# Side-chain swaps in an antibody Fv against chorismate mutase

The target is a chorismate mutase from Alphaproteobacteria, possibly a single domain of the protein.

Target: MTADTQSLLAPYRDQLNEIDETLVTLVAERLTICAQVAHTKRRHGIAMMQPDRVEEVKSRCAKLGADQGLDPEFVRALYGLIIGEACALEDRIIER

Starting Fv: VH: EVQLLESGGGLVRPGGSLRLSCAASEFTISEYIMVWVRQAPGKGLEWVSAILANTPVTYYADSVKSRFTISRDNSKNTLYLQMNSLRAEDTAVYYCARGLNPYLFYFALWGRGTLVTVSS VL: QSVLTQPPSVSAAPGQKVAVSCSGSSSDFADQDISWYQQLPGTAPKLLIYDDDERPSGIPDRFSGSKSGTSATLGITGLQTGDEADYYCGTWDGSKRAVVFGGGTRLTVL

The two are predicted to dock like this:
Amino acid sequence: MTADTQSLLAPYRDQLNEIDETLVTLVAERLTICAQVAHTKRRHGIAMMQPDRVEEVKSRCAKLGADQGLDPEFVRALYGLIIGEACALEDRIIER
Amino acid sequence: EVQLLESGGGLVRPGGSLRLSCAASEFTISEYIMVWVRQAPGKGLEWVSAILANTPVTYYADSVKSRFTISRDNSKNTLYLQMNSLRAEDTAVYYCARGLNPYLFYFALWGRGTLVTVSS
Amino acid sequence: QSVLTQPPSVSAAPGQKVAVSCSGSSSDFADQDISWYQQLPGTAPKLLIYDDDERPSGIPDRFSGSKSGTSATLGITGLQTGDEADYYCGTWDGSKRAVVFGGGTRLTVL
Repeated sequence: MTADTQSLLAPYRDQLNEIDETLVTLVAERLTICAQVAHTKRRHGIAMMQPDRVEEVKSRCAKLGADQGLDPEFVRALYGLIIGEACALEDRIIER
Repeated sequence: EVQLLESGGGLVRPGGSLRLSCAASEFTISEYIMVWVRQAPGKGLEWVSAILANTPVTYYADSVKSRFTISRDNSKNTLYLQMNSLRAEDTAVYYCARGLNPYLFYFALWGRGTLVTVSS
Repeated sequence: QSVLTQPPSVSAAPGQKVAVSCSGSSSDFADQDISWYQQLPGTAPKLLIYDDDERPSGIPDRFSGSKSGTSATLGITGLQTGDEADYYCGTWDGSKRAVVFGGGTRLTVL
């Protein structure tokens, strides 16, 4: 890779880095809200695992992605990971 | 001892700027929700701003949005409030406070407060 | 944005009991978790109650919290002159991403 190639790509890499910072920050904020939900579930004796709700979120997000030209399978996989992490956090809160 | 200590208050003219500091002792500031709450003379409590644990996510009261910026410096274990375009109605004692846990907005630890006076 | 309404003042004699009310103006009040703070003259606020009815370590059980419908209540029994203070309810309004406090209630012990 030449120095000219690095110069040509740097502005795009900078823009992607900024987008990635925003994306990670939004996931972190989503996890904070999930922790608040888990706290409410613990207080009211509500079951942590709600499989119908998990499927509802994945399907809704896949449709939102499809409406914007994203592969629905990719969006479902992405939210599988996001929800998996949220469930792990919620389990730690309920076990307290 | 576990405590919060505010500084940086003082007298400033309308349109001026101040930066408040809040030094944390014997706990790691990034592990908690941190907030600024103000109290005008003879008035009640008014929430100003929050920063979430372990992330750069911030929230602001409408009355201060775009004029105030909350931040923290983890290497100094210090919370800041940058206040720009100050107005007379910003005159208050400013408290920093720490959340009870990383995700709920209950404030168990408070500083002593620092007075900001905005006057001609 | 949520508004929390408190009476401006309440009073009772030493040894008696008193209730401080906090009511919400938004439809979300029933879903909001209410906290209570005591502010003694010239001091910073102190957390008395969180999660509507939980006491932090070090808060005596003569302080209690409850919530029903559109109203939350701080109860104080065995009143002492040292309880003279301003009392604030507070909540997190998640839809507005804002913390909201009530206007405060001045307790006088007579």

Numbering is sequential along each chain. All structures and outcomes here are a model's predictions and have not been verified by experiment.

The Fv lies along a helical face of the target. In CDR-H2, VH Leu52, Thr55, Pro56 and Val57 rest on target Thr32, Ala28, Thr25 and Glu29, respectively. Target Glu29 also hydrogen-bonds to VH Tyr59 and forms a salt bridge with VL Arg97.

In CDR-H3, VH Tyr103 lies against target Ala35, His39 and Ile93, with a backbone hydrogen bond to Gln36, while VH Leu104 touches target Gln36 and His39. Farther along, VL Asp33 and Asp52 pair with target Arg43, and VL Asp51 hydrogen-bonds to both His39 and Arg43. This design is the first lead.

## 1. VH Leu104Phe

What VH Leu104Phe does, in the model, is sharply reduce binding. Leucine fits against target Gln36 and His39, whereas the mutant has no reliable placement. The larger, rigid ring may be hard to accommodate.

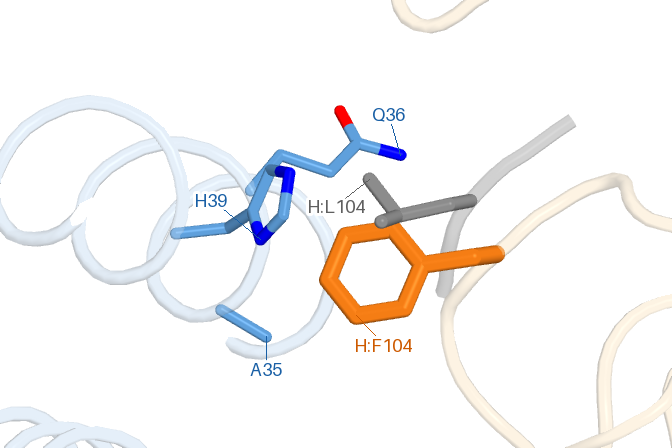
VH Leu104Phe near target Ala35, Gln36 and His39, with the old side chain gray, the new one orange and the target blue. Dashes in these pictures mark polar contacts in a single prediction; only those that persist from model to model count as bonds in the text.

## 2. VH Pro56Arg

In terms of predicted binding, VH Pro56Arg is an improvement over the current lead. Proline rests on target Thr25, while the long, positive arginine reaches target Glu21. That salt bridge plausibly outweighs the accompanying loss of VL Asp51's packing on target His39. The mutant becomes the lead.

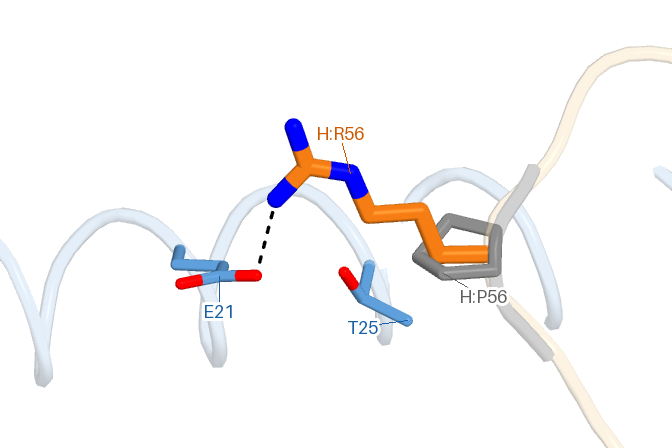
VH Pro56Arg with target Glu21 and Thr25.

## 3. VH Glu31Asp + VL Ala98Glu

With VH Glu31Asp + VL Ala98Glu in place, modelled binding is about the same as for the current lead. Neither position, in CDR-H1 and CDR-L3 respectively, holds a lasting target contact before or after. The swaps are not kept.

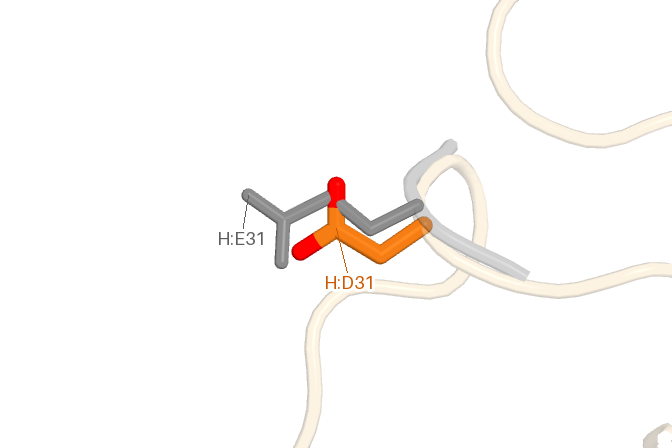
VH Glu31Asp, with no target residue close enough to draw.

## 4. VH Val57Asn + Leu104Gln

The Fv with VH Val57Asn + Leu104Gln is a much weaker predicted hit than the current lead. Polar amides replace hydrophobic side chains that lie on target Glu29 and His39, and the model finds no convincing pose. Lost nonpolar packing is a plausible cause, though neither swap is tested alone.

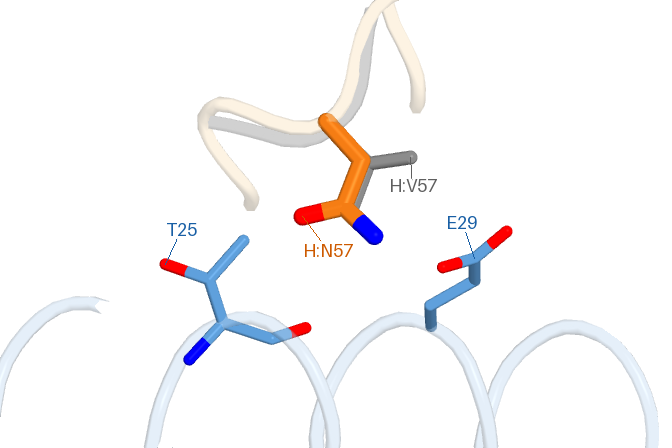
VH Val57Asn overlaid on the earlier pose, with target Thr25 and Glu29.

## 5. VH Leu100Pro + VL Asp31Leu

The VH Leu100Pro + VL Asp31Leu mutant is expected to bind better. Neither site touches the target steadily in either design, so contacts do not explain the gain. Proline might stiffen CDR-H3, and leucine removes a charge from CDR-L1, but their contributions cannot be separated. Both enter the lead.

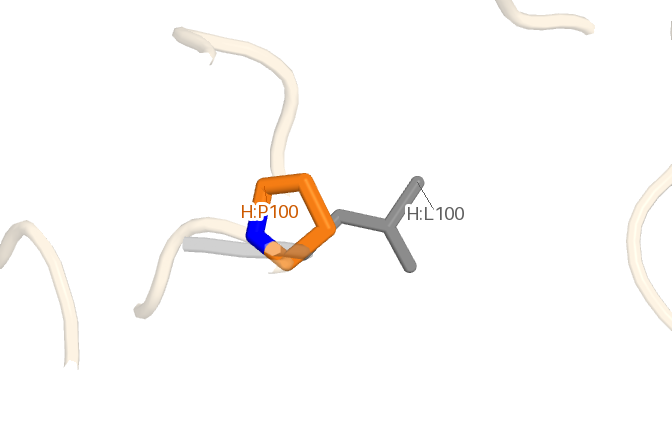
VH Leu100Pro, with no target residue within drawing range.

## 6. VH Tyr106Gln

What VH Tyr106Gln does, basically, is leave predicted binding as it was. This CDR-H3 tyrosine has no steady target contact, and glutamine only grazes target His39, apparently too lightly to matter. Tyrosine stays.

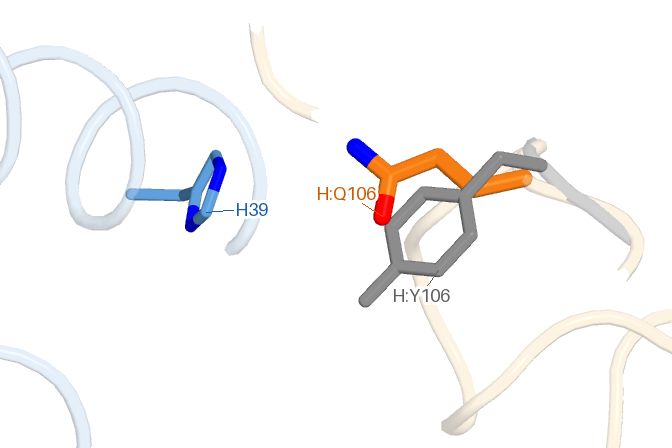
VH Tyr106Gln beside target His39.

## 7. VL Asp28Lys

For computed binding, VL Asp28Lys is neither a gain nor a loss. The swap reverses a charge in CDR-L1, but neither side chain engages the target. The lead is unchanged.

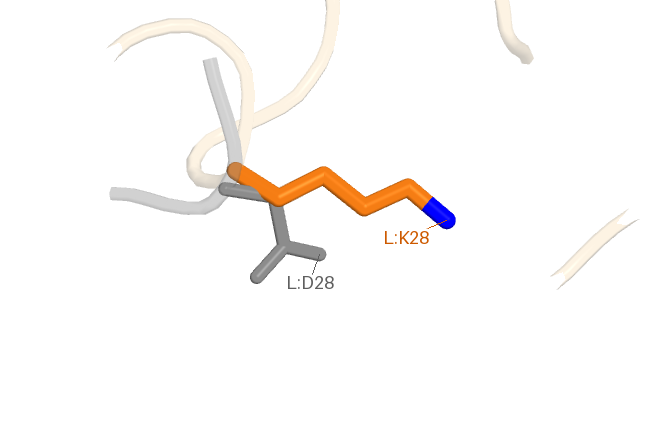
VL Asp28Lys, with no target residue near enough to show.

## 8. VH Tyr59Leu + Tyr103Met

With VH Tyr59Leu + Tyr103Met in place, predicted binding is far weaker than for the current lead. Leucine lacks the hydroxyl that bonds to target Glu29, and flexible methionine replaces the ring lying on target Ala35, Gln36 and Ile93. No dependable pose emerges, and either swap could be responsible.

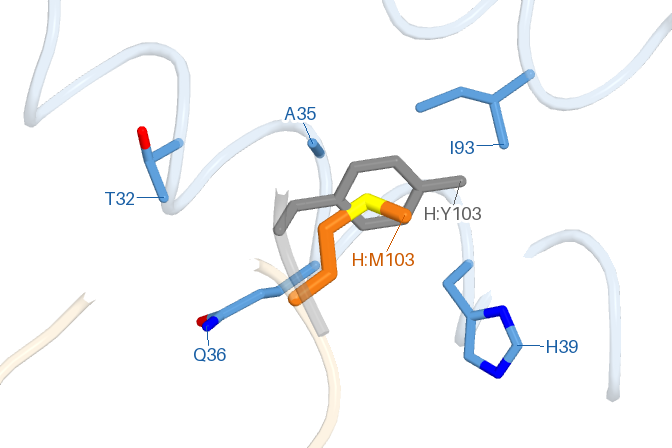
VH Tyr103Met with target Thr32, Ala35, Gln36, His39 and Ile93.

## 9. VH Tyr59Lys

The Fv with VH Tyr59Lys is a weaker hit in the model than the current lead. Lysine forms a salt bridge with target Glu29, replacing tyrosine's hydrogen bond and packing. Charge pairing alone seems a poor substitute, perhaps because VL Arg97 already supplies that glutamate with a positive partner.

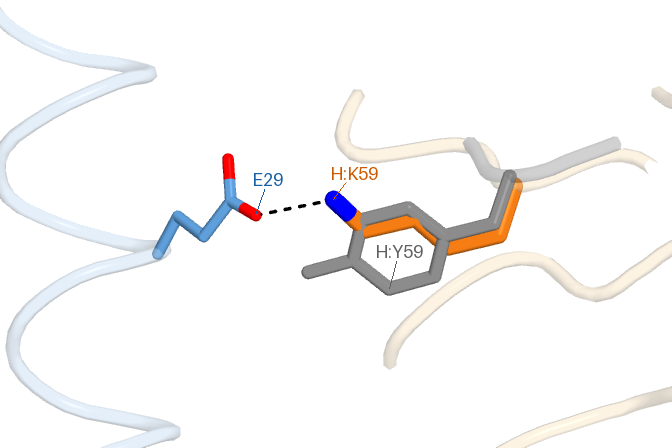
VH Tyr59Lys beside target Glu29.

## 10. VH Ala53Gly

The VH Ala53Gly mutant probably binds better, according to the model. Neither residue contacts the target steadily, but nearby VH Val57 now also packs against target Ala28. Glycine's backbone freedom may let CDR-H2 settle closer to the helix. This becomes the lead.

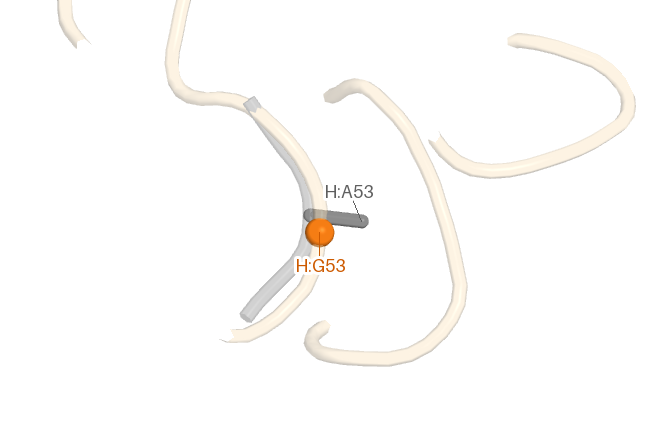
VH Ala53Gly, with no target residue close enough to appear.

## 11. VH Tyr59Asp + Tyr103Trp

What VH Tyr59Asp + Tyr103Trp does is greatly reduce predicted binding. Aspartate puts a negative charge beside target Glu29, where tyrosine offered a hydrogen bond. Tryptophan keeps target Ala35, Ile93 and the backbone bond to Gln36, but stops packing on Gln36.

VL Leu31 gains contact with target His44, and VL Asp33 a hydrogen bond to target His39, evidently without compensating. Charge repulsion is a likely contributor, though the pair does not isolate it.

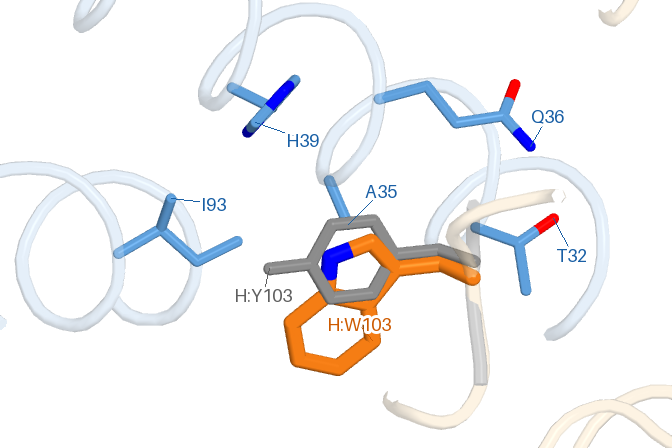
VH Tyr103Trp with target Thr32, Ala35, Gln36, His39 and Ile93.

## 12. VH Tyr59Asn

In terms of modelled binding, VH Tyr59Asn is a step backward from the current lead. Asparagine can donate hydrogen bonds but appears too short here, and contact with target Glu29 disappears. Together with the lysine result, this suggests that tyrosine's reach, ring and hydroxyl work as a unit.

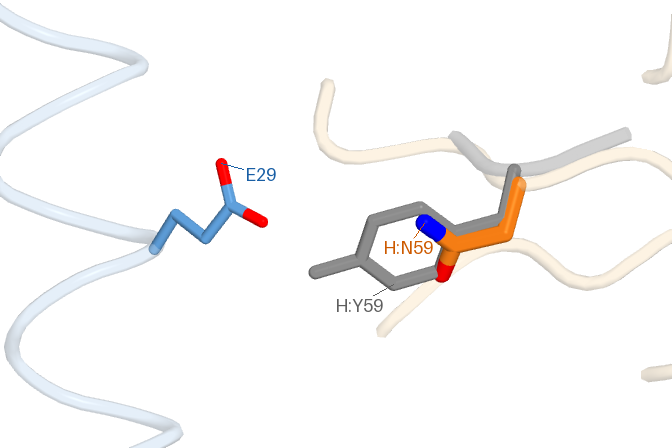
VH Tyr59Asn near target Glu29.

## 13. VL Asp33Ser + Arg97Asn

With VL Asp33Ser + Arg97Asn in place, binding is expected to be much weaker. Neutral side chains replace the salt-bridge partners of target Arg43 and Glu29, and the Fv's placement becomes uncertain. These charge pairs may help orient it, but their individual importance is unresolved.

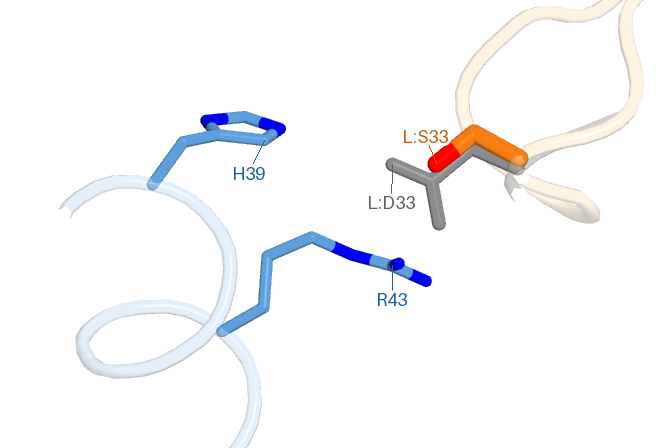
VL Asp33Ser overlaid on the earlier pose, with target His39 and Arg43.

## 14. VH Tyr103Leu

The Fv with VH Tyr103Leu is a far weaker computed hit than the current lead. Leucine retains tyrosine's contacts and adds target Thr32 and Ile94. VL Leu31 also meets target Thr40 and His44, and VL Asp33 packs on Arg43, while VL Asp51 loses its hydrogen bond to target His39.

The contacts do not readily explain so large a drop. The flat ring may seat the Fv in a way a branched side chain cannot.

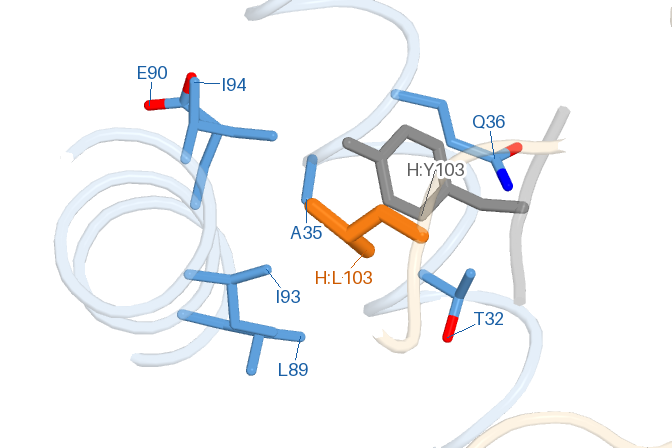
VH Tyr103Leu with target Thr32, Ala35, Gln36, Leu89, Glu90, Ile93 and Ile94.

## 15. VH Leu52Gly + Thr55Ser

The VH Leu52Gly + Thr55Ser mutant is predicted to bind much worse. Glycine gives up target Thr32, and serine, lacking threonine's methyl group, only brushes target Ala28. VH Arg56 stops packing on target Glu21 and VH Tyr59 loses its hold on Glu29, although VL Arg97 gains packing there. Together, the smaller residues seem to loosen CDR-H2 as a whole.

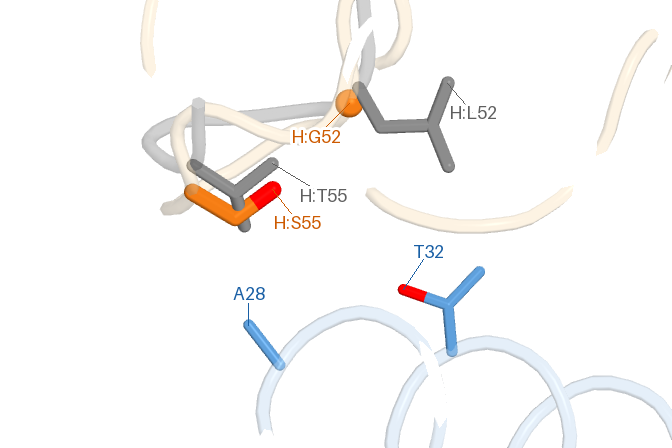
VH Leu52Gly and Thr55Ser with target Ala28 and Thr32.

## 16. VH Val57Phe

What VH Val57Phe does, in the model, is weaken binding severely. The ring keeps target Glu29 but trades Ala28 for Thr25, and VH Tyr59 no longer packs on Glu29. The site seems to suit a compact side chain that leaves room for its neighbor.

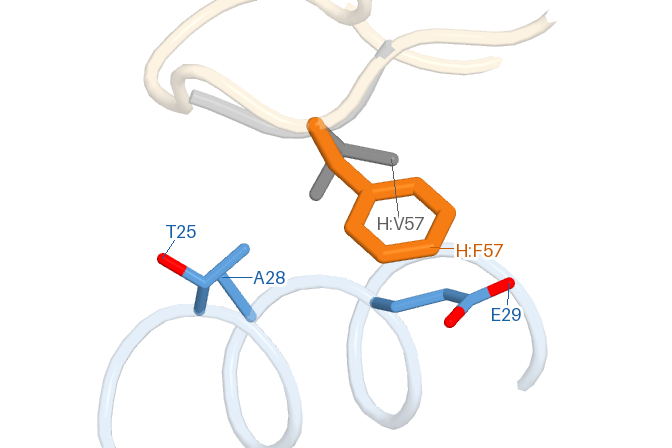
VH Val57Phe with target Thr25, Ala28 and Glu29.

## 17. VL Trp92Asn

For predicted binding, VL Trp92Asn is a step down from the current lead. Both residues only skim target Gln36, so direct contacts do not account for the loss. Tryptophan may instead brace the surrounding loops from CDR-L3.

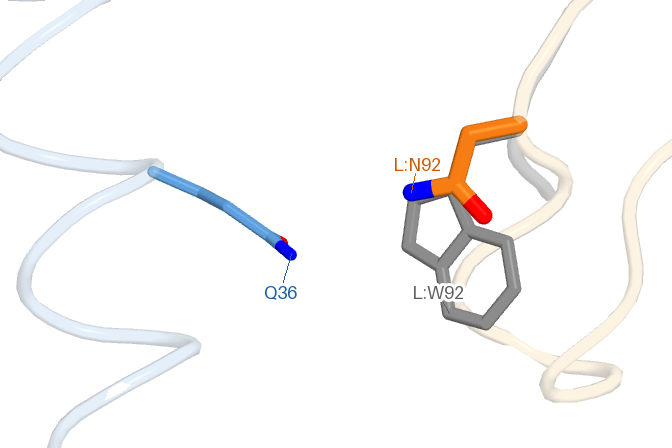
VL Trp92Asn near target Gln36.

## 18. VH Leu104Phe

With VH Leu104Phe in place, now on the current lead, modelled binding is weaker. Phenylalanine keeps target His39 and adds Gln36, while VH Tyr103 loses its packing on Gln36 and picks up target Thr32 and Leu89. VL Leu31 gains target His44. The ring may displace Tyr103, which would also fit the larger loss in mutant 1.

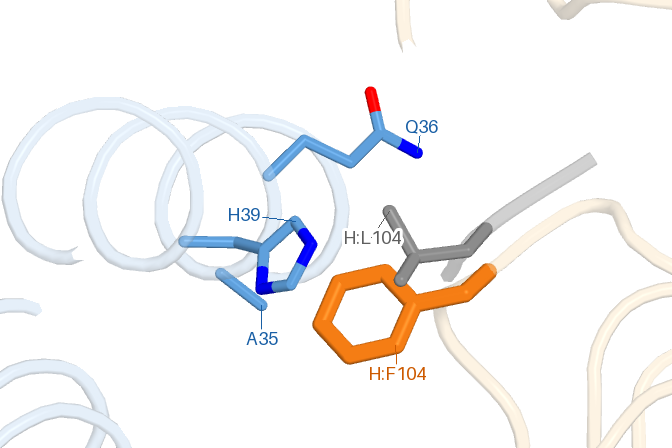
VH Leu104Phe with target Ala35, Gln36 and His39.

## The final lead and what the target wants

The best design is mutant 10, carrying VH Ala53Gly + Pro56Arg + Leu100Pro and VL Asp31Leu. It is predicted to bind far better than the starting Fv, with moderate confidence in the interface.

Final Fv: VH: EVQLLESGGGLVRPGGSLRLSCAASEFTISEYIMVWVRQAPGKGLEWVSAILGNTRVTYYADSVKSRFTISRDNSKNTLYLQMNSLRAEDTAVYYCARGPNPYLFYFALWGRGTLVTVSS VL: QSVLTQPPSVSAAPGQKVAVSCSGSSSDFALQDISWYQQLPGTAPKLLIYDDDERPSGIPDRFSGSKSGTSATLGITGLQTGDEADYYCGTWDGSKRAVVFGGGTRLTVL

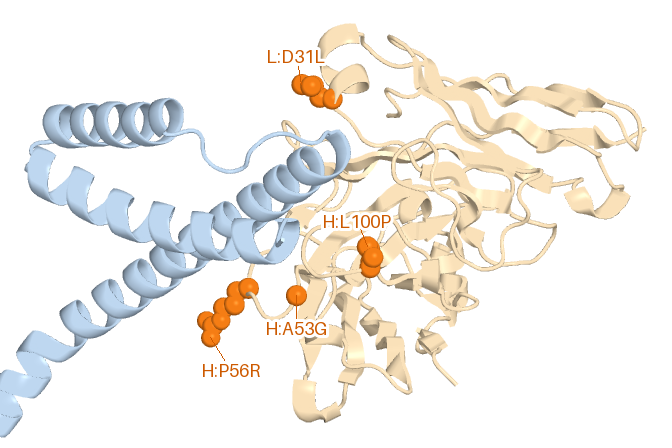
The final complex, with the target pale blue, the Fv pale orange and the changed side chains as orange spheres.

The predictions favor charge pairing at both ends of the site: arginine at VH 56 for target Glu21, and VL Asp33, Asp51 and Asp52 around target His39 and Arg43. Target Glu29 is best served by tyrosine at VH 59, alongside VL Arg97.

Between the ends, they favor a close fit. VH Leu52, Thr55 and Val57 cover target Thr32 and Ala28, apparently helped by glycine at VH 53. VH Tyr103 lies on target Ala35, Gln36 and Ile93, with VH Leu104 on His39. VL Trp92 is worth retaining despite its slight contact, as is the pair VH Pro100 and VL Leu31.

The model disfavors phenylalanine at VH 57 or 104 and every tested replacement of VH Tyr59 or Tyr103. It also disfavors shrinking VH 52 and 55 together, making VH 57 and 104 both polar, or neutralizing both VL 33 and 97. Extra contacts elsewhere do not make up for disturbing this core.